The surface this binder covered was built from a short helix with exposed valines and a leucine, the first few residues of the chain, and neighboring strands bearing aromatic and charged side chains. It belonged to a toxin from Aurantimonas sp. 22II-16-19i, possibly one domain of a larger protein, and the binder was a nanobody. Every structure and binding outcome described here was predicted by computer, and none was measured.

The target sequence: MKIAWSDEKDAILKQQYGFGFDRVVVALSAERLLDERAHPNRVRYPHQYQWIVEIDGYAWVVPFVRRADGVFFKTMYPSRKATKHYLESRK

The starting nanobody: QVQLVESGGGLVQAGGSLRLSCAASGSISSILFEGWYRQAPGKQRELVAAIFSNGNTHYADSVKGRFTISRDNAKNTVYLQMNSLKPGDTAVYYCNLLSLEGGRPRRYWGQGTQVTVSS

This is the structural model for those sequences.
Amino acid sequence: MKIAWSDEKDAILKQQYGFGFDRVVVALSAERLLDERAHPNRVRYPHQYQWIVEIDGYAWVVPFVRRADGVFFKTMYPSRKATKHYLESRK
Amino acid sequence: QVQLVESGGGLVQAGGSLRLSCAASGSISSILFEGWYRQAPGKQRELVAAIFSNGNTHYADSVKGRFTISRDNAKNTVYLQMNSLKPGDTAVYYCNLLSLEGGRPRRYWGQGTQVTVSS
């Protein structure tokens, strides 16, 4: 499986935000990837990465783990800091 | 690299059907997403239908129940079956493929195929 996530986490995200992980993949396909970075806590999460994607005009942080056969999305959350940095001051 | 070739577009009367095909060739690894976008004159490109590597599908509200996306893995081909076509479906339809190459997402687009629905 090339894309995976926890069904339980996805359901929680859909309840909280009105959409889940599939919107991340759609954003990537629509050229809405704003950045990729290593997880800021390299000690605790040395092999986790983050995609920053635009969804509905706002920046979302998407922590994920790379696997040999694809990616596993851990969670997603909107970020005011990332929105200001990537969408409001990009010029 | 990856090349996408669309076919199956054309002129059809309202209420009719078309089947679009998107054949992928080249070195394809770690496909995350395959889908169809469309763009009508003066409008922004919009997602119509998608099939994810986990088997999930997604459809725009305007096409639910009328369009069906499917994949033939043996032919590396994605299909869009379009039924009950309306003049509002008139657009250039683009195939899109998202892969993971060296840990980074890579997007590929076809050249587009015109679909025209007459009233």

Residues are numbered sequentially along each chain, without an antibody numbering scheme. The nanobody met the toxin with all three of its binding loops (CDR1, CDR2 and CDR3) and part of its framework. Each candidate carried a single mutation on the running best, which at first was the starting design.

The first candidate put asparagine in place of His58, a CDR2 residue that only grazed the target's Asp22. The mutation was predicted to enhance affinity, and it was carried forward in the running best. Asn58 grazed Asp22 much as the histidine had. A smaller, neutral side chain may have sat more easily at the rim of the interface, but the contacts did not explain the gain.

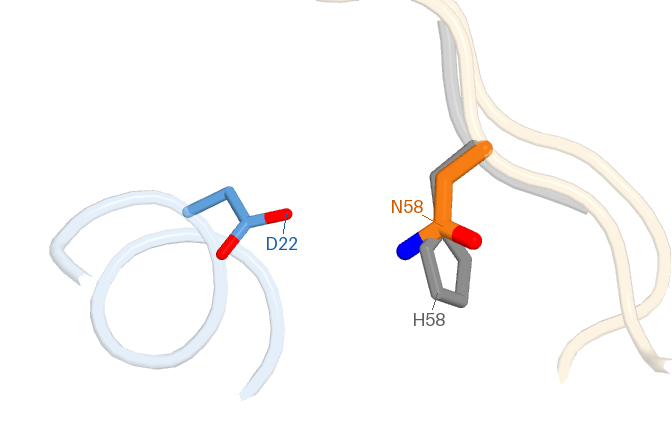
Asparagine in place of His58 near the target's Asp22, with the old side chain in gray, the new one in orange and target residues in blue. These views use one predicted model apiece and draw its polar contacts as dashes; the description keeps to bonds found in a majority of the models.

Next came arginine in place of Leu98, which lay in CDR3 and rested against Leu28 and Ser29 of the target's helix. Against the running best, this candidate was expected to lose on binding by a wide margin. The model could not place it on the toxin with confidence. A long, charged side chain was probably a poor match for a spot that had held a compact hydrophobic one.

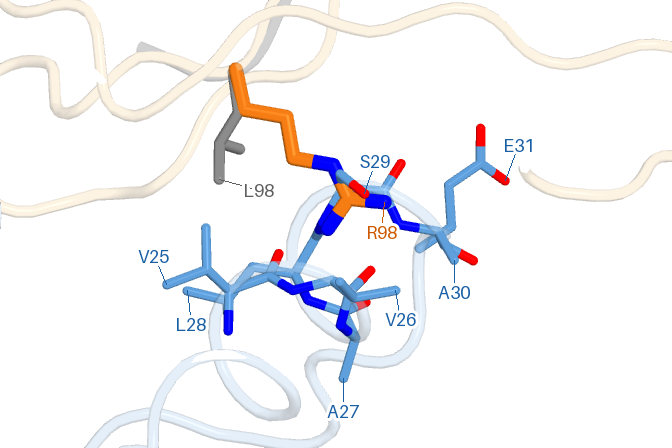
Arginine in place of Leu98, overlaid on the earlier design's pose, beside target residues Val25 to Glu31.

In CDR2, a candidate tried tyrosine in place of Ser53, which touched the target's Lys2 and hydrogen-bonded to the backbone of its Ile3. The predicted effect on binding was strongly unfavorable, and no reliable binding arrangement emerged. Tyrosine also has a hydroxyl, but carries it at the far end of a large ring, which likely could not fit so close to the target's main chain.

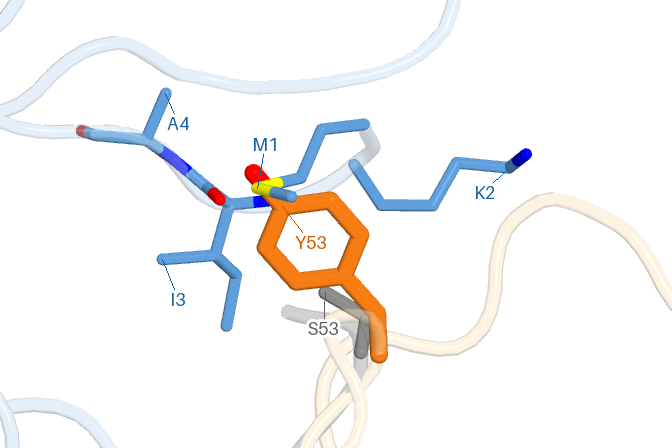
Tyrosine in place of Ser53, overlaid on the earlier design's pose, with the target's Met1, Lys2, Ile3 and Ala4.

Another placed arginine at the nanobody's own Ser29, a CDR1 residue with no consistent contact with the toxin. In modelled binding, this variant was badly impaired, and its position on the target was uncertain. No lost contact accounted for that. The arginine might have disturbed the shape of the loop, though this was only a guess.

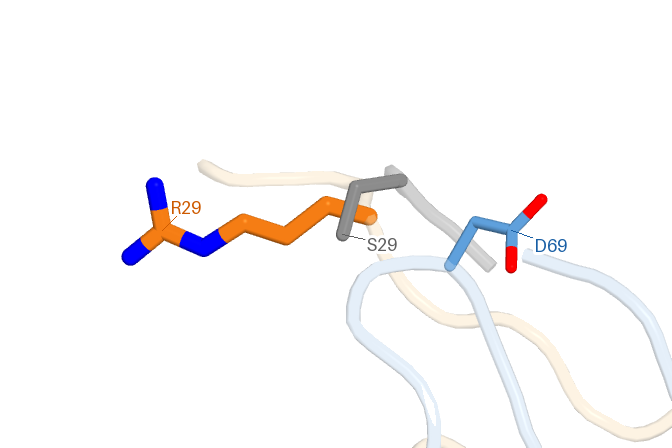
Arginine in place of the nanobody's Ser29, shown with the target's Asp69.

One step along CDR1 came glutamine in place of Ser30, which lay against the target's Lys2 and hydrogen-bonded to the backbone of its Asp69. Compared with the running best, this binder showed a large loss of predicted affinity. Gln30 leaned on the target's Met1 instead. Elsewhere, the nanobody's Leu32 left Lys2, its Asn54 left Met1, and its Trp109 lost a hydrogen bond to Glu31. The longer side chain apparently could not reproduce serine's short-range fit and unsettled the wider interface.

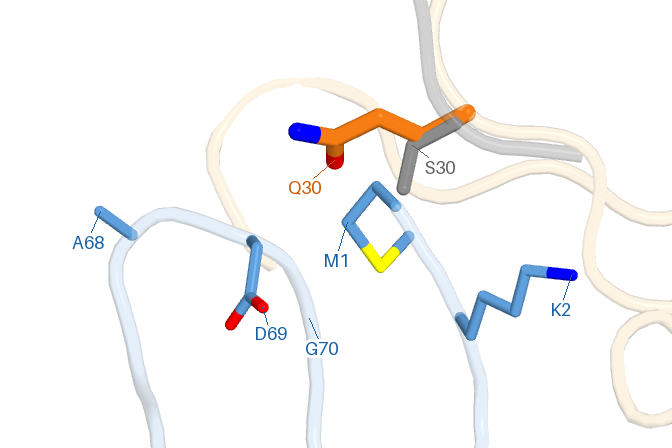
Glutamine in place of Ser30, among the target's Met1, Lys2, Ala68, Asp69 and Gly70.

The following candidate had leucine in place of Phe33, a CDR1 residue whose ring sat on the target's Val25 and Ser29. In simulations of the complex, it was predicted to bind far less favorably than the running best, with no dependable placement. Leucine kept the greasy character, so the helix probably called for the broad, flat face of the ring as well.

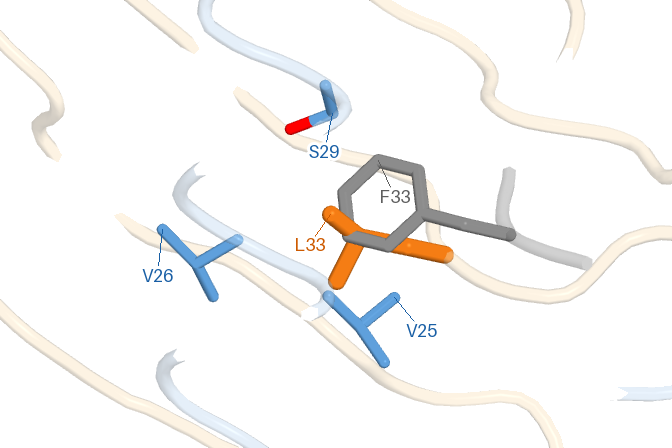
Leucine in place of Phe33, facing the target's Val25, Val26 and Ser29.

Back in CDR3, methionine in place of Leu98 altered the side chain resting on the target's Leu28 and Ser29. This mutation was predicted to reduce affinity sharply, and the model settled on no convincing complex. Methionine is hydrophobic and close to leucine in size, but it is unbranched and more flexible. That suggested the position was sensitive to shape, and that charge need not have been arginine's only problem.

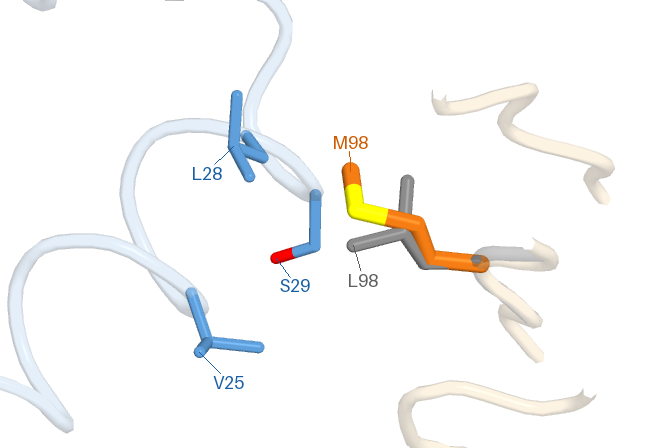
Methionine in place of Leu98, overlaid on the earlier design's pose, with the target's Val25, Leu28 and Ser29.

Phenylalanine in place of Leu98 then offered an aromatic ring to the same target residues, Leu28 and Ser29. It was expected to lose heavily to the running best on binding, and again the docking was uncertain. With charged, flexible and aromatic replacements all faring poorly, the simplest inference was that leucine's short, branched shape fitted this part of the helix closely.

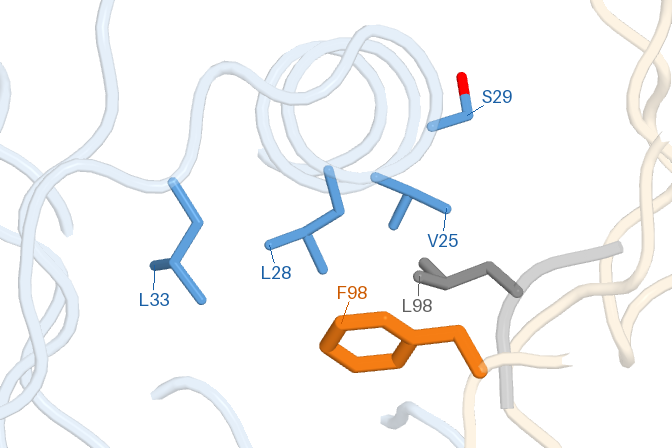
Phenylalanine in place of Leu98, near the target's Val25, Leu28, Ser29 and Leu33.

The next mutation was proline in place of Ser53, the CDR2 residue that met the target's Lys2 and the backbone of Ile3. Its computed effect on binding was very unfavorable, and no trustworthy pose was found. Proline cannot donate a hydrogen bond and it restricts the main chain, so it may have both removed the link to Ile3 and bent the loop.

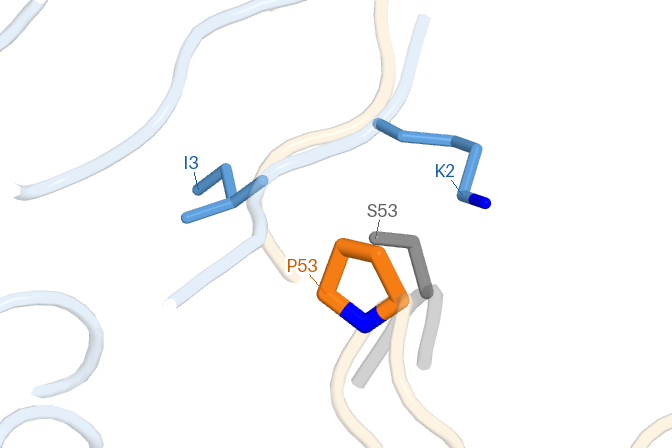
Proline in place of Ser53, next to the target's Lys2 and Ile3.

Asparagine in place of Ser53 put a polar amide at that same contact with the target's Lys2 and Ile3. As far as predicted binding went, the variant was impaired, though less severely than with tyrosine or proline. Asn53 only brushed Met1, Lys2 and Ile3, and the hydrogen bond was gone. The nanobody's Ser30 moved from Lys2 to Met1, while its Phe52 lost Val26 and its Asn54 lost Met1. Polarity alone seemed insufficient without serine's size and geometry.

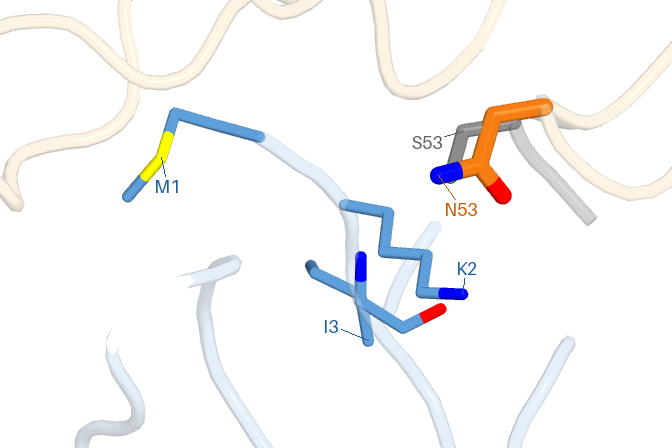
Asparagine in place of Ser53, with the target's Met1, Lys2 and Ile3.

In CDR1, glycine in place of Ser30 removed the side chain that reached the target's Lys2 and the backbone of Asp69. Relative to the running best, the computed loss of affinity was large, and the nanobody could not be positioned reliably. Glycine gives up the hydroxyl and loosens a loop. Taken with the glutamine result, this pointed to a preference for a small polar side chain.

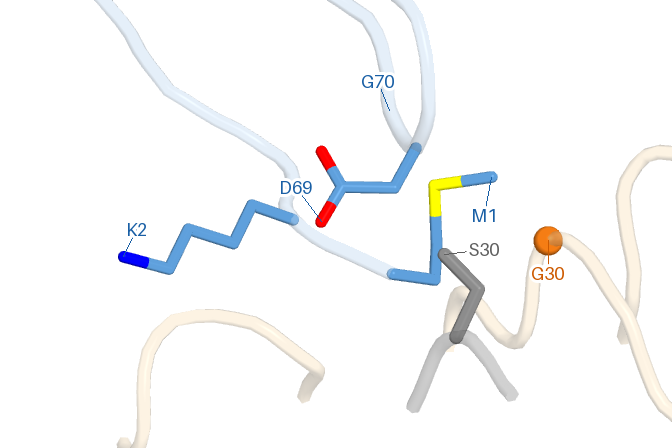
Glycine in place of Ser30, near the target's Met1, Lys2, Asp69 and Gly70.

A neighboring mutation put aspartate in place of Ile31, which had only a glancing contact with the target's Lys2. In the modelled complex, this candidate was predicted to bind less favorably than the running best. Asp31 formed no salt bridge with the lysine, nor any lasting contact with the toxin. The nanobody's Ser30 slid from Lys2 to Met1, and its Asn54 came away from Met1. The isoleucine may have mattered mainly by supporting the loop's shape.

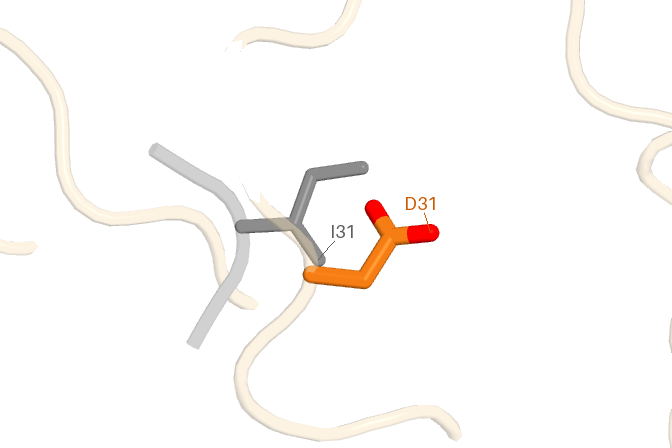
Aspartate in place of Ile31, with no target residue close enough to be drawn.

Then came valine in place of Asn54, a CDR2 residue lying against the target's Met1. The prediction marked this mutation as strongly affinity-reducing and gave no firm pose. A hydrophobic side chain might seem to suit a methionine, so the contact did not explain the result. Asparagine tolerates tight turns that valine resists, and the loop may have needed that freedom.

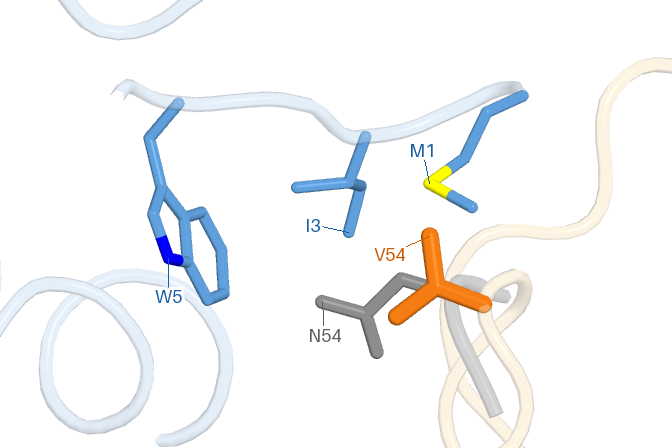
Valine in place of Asn54, overlaid on the earlier design's pose, with the target's Met1, Ile3 and Trp5.

In CDR3, a candidate carried lysine in place of Arg107, which hydrogen-bonded to the backbone of the target's Leu28 and lay across its Ser29 and Glu31. Set against the running best, it was expected to lose on binding, and by a long way. Lys107 still touched Ser29 and Glu31, but the bond to Leu28 disappeared, as did the one from the nanobody's Trp109 to Glu31. Since the positive charge was retained, the reach and hydrogen-bonding geometry of arginine's guanidinium group were probably what counted.

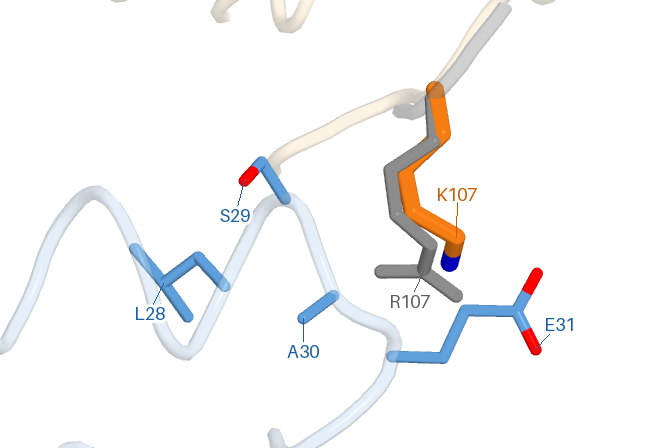
Lysine in place of Arg107, alongside the target's Leu28, Ser29, Ala30 and Glu31.

Also in CDR3 came valine in place of Gly103, which in the running best made only faint contact with the target's Glu36, Trp51 and Arg66. The predicted effect on binding was favorable, and this candidate became the running best, keeping Asn58. Val103 nestled against the target's Tyr49, Phe64 and Arg66, and its backbone hydrogen-bonded to Trp51. It likely filled an aromatic patch that glycine had left vacant, and may also have stiffened the loop. Across the interface, the nanobody's Ser30, Leu32 and Ser53 let go of Lys2, while Ser30 and Leu32 picked up Met1 and Asn54 picked up Ile3.

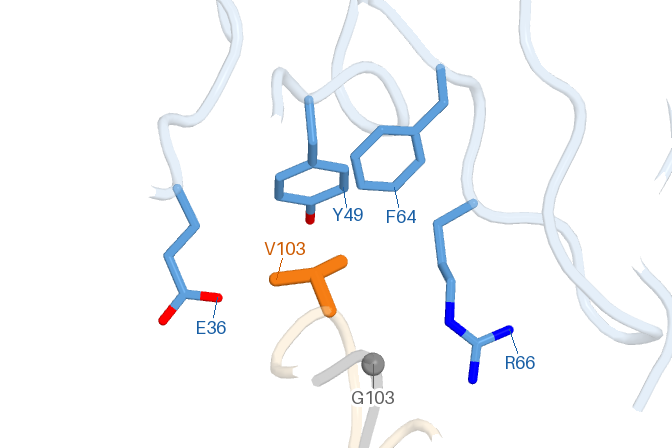
Valine in place of Gly103, among the target's Glu36, Tyr49, Phe64 and Arg66.

On that background came leucine in place of Pro105, a CDR3 residue seated against the target's Leu28, Leu33 and Trp51. The variant's modelled binding was greatly impaired. Leu105 kept those neighbors and added a backbone hydrogen bond to Glu36, and the nanobody's Arg45 gained a salt bridge with Glu31. However, its Leu47 lost the target's Val26, and its Phe52 lost Ile3 and Asp22. Proline's ring probably held CDR3 in a shape that let the rest of the nanobody sit properly.

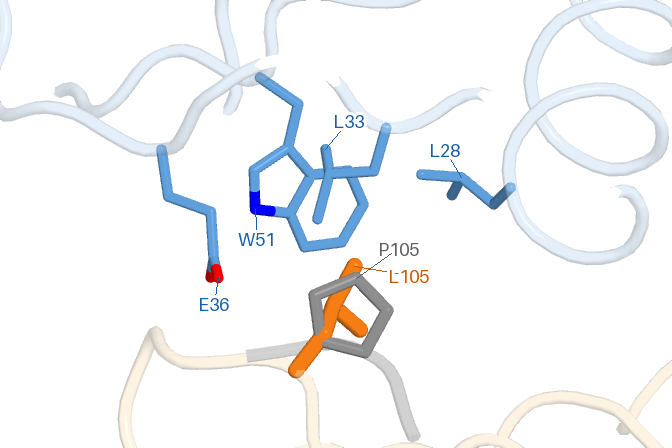
Leucine in place of Pro105, with the target's Leu28, Leu33, Glu36 and Trp51.

Threonine in place of Ser53 added a methyl group to the CDR2 residue that hydrogen-bonded to the backbone of the target's Ile3. Next to the running best, this binder showed a steep drop in expected affinity. Thr53 lost the bond and merely skimmed Met1. The nanobody's Phe33 shifted from Val25 to Leu28 and its Leu47 left Val26, although its Arg45 paired with Glu31. As with the other replacements here, there seemed to be too little room for anything bulkier than serine.

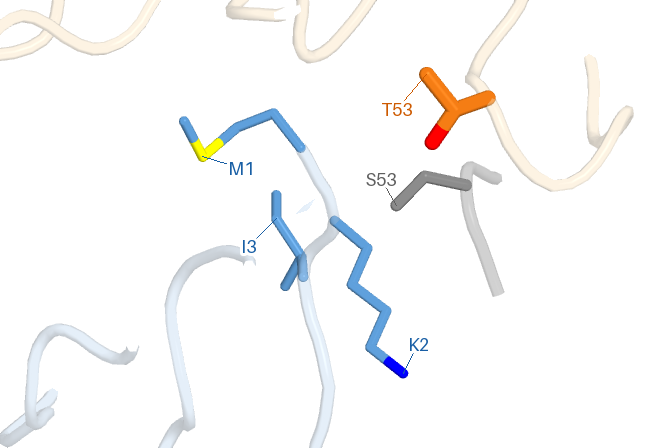
Threonine in place of Ser53, beside the target's Met1, Lys2 and Ile3.

Next door, threonine in place of Phe52 replaced a CDR2 ring that spanned the target's Ile3, Asp22, Val25 and Val26. Simulations predicted that this candidate would bind much less favorably than the running best. Thr52 hardly reached Val25. The nanobody's Ser53 lost its bond to Ile3 and its Leu47 lost Val26, while its Phe33 gained Leu28 and its Tyr37 gained Glu31. A small polar residue presumably could not bridge the helix and the start of the toxin's chain as the ring had.

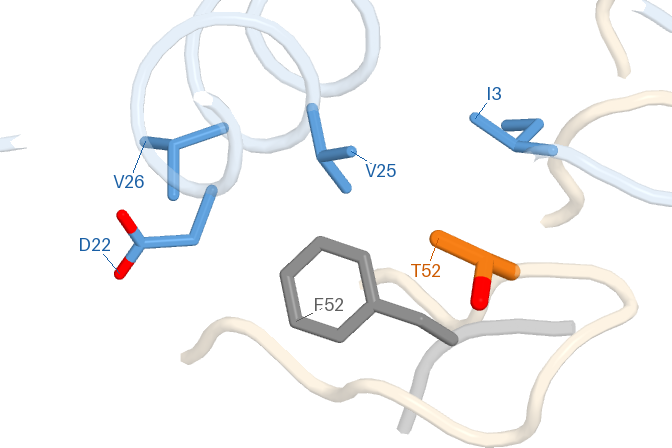
Threonine in place of Phe52, facing the target's Ile3, Asp22, Val25 and Val26.

In CDR3, serine in place of Leu100 changed a side chain tucked against the target's Met1, Trp51 and Arg66. The mutation was computed to reduce affinity greatly, and the model was unsure where the nanobody sat. Serine is short and polar, so it probably left a gap against the methionine, the tryptophan ring and the arginine's hydrocarbon stem.

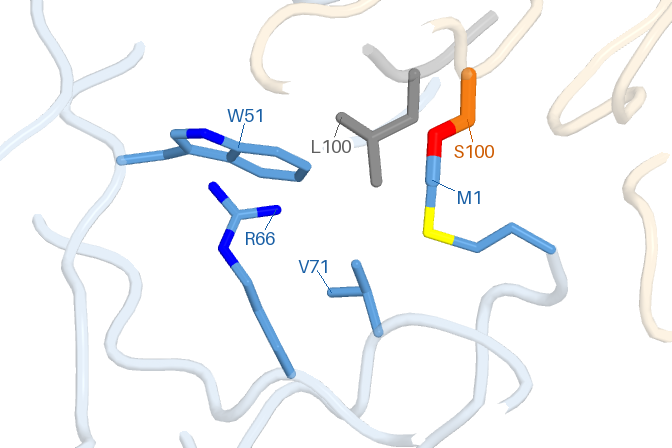
Serine in place of Leu100, near the target's Met1, Trp51, Arg66 and Val71.

The best design overall carried asparagine in place of His58 and valine in place of Gly103. It was predicted to bind far better than the starting nanobody, with moderate confidence in the modelled interface.

The final sequence: QVQLVESGGGLVQAGGSLRLSCAASGSISSILFEGWYRQAPGKQRELVAAIFSNGNTNYADSVKGRFTISRDNAKNTVYLQMNSLKPGDTAVYYCNLLSLEGVRPRRYWGQGTQVTVSS

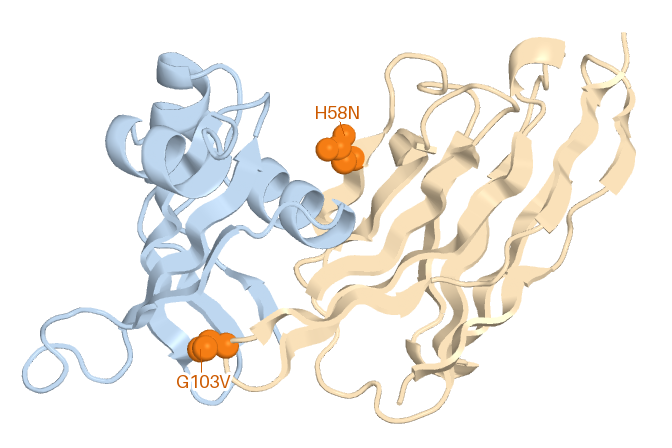
The whole final complex, with the target in pale blue, the nanobody in pale orange and the side chains that differ from the start as orange spheres.

For this toxin, the predictions favored well-fitted hydrophobic side chains over the helix and strands. On the binder, that meant aromatic rings at Phe33 and Phe52 over the target's Val25 and Val26, and the branched Leu98 against its Leu28. In CDR3 they also favored Leu100 and the rigid Pro105 against the target's Trp51, and a small hydrophobic residue, Val103, against its Tyr49 and Phe64.

The favored polar residues were just as specific: the binder's Ser53 at the backbone of the target's Ile3, its Arg107 at the backbone of Leu28, and the small Ser30 beside the start of the toxin's chain. Asparagine was preferred at binder positions 54 and 58, for less clear reasons. The binder's Tyr37, Arg104 and Trp109 made polar contacts with the target's Ser29, Glu36 and Glu31 respectively, but were never varied.

The predictions argued against shrinking the hydrophobic anchors, crowding the binder's Ser30 or Ser53, and adding charge at its positions 29, 31 or 98. They also argued against assuming that a similar residue would do, since methionine for leucine, threonine for serine and lysine for arginine were all costly. The added contacts they rewarded came from filling an underused aromatic patch on the target while keeping the main anchors in place.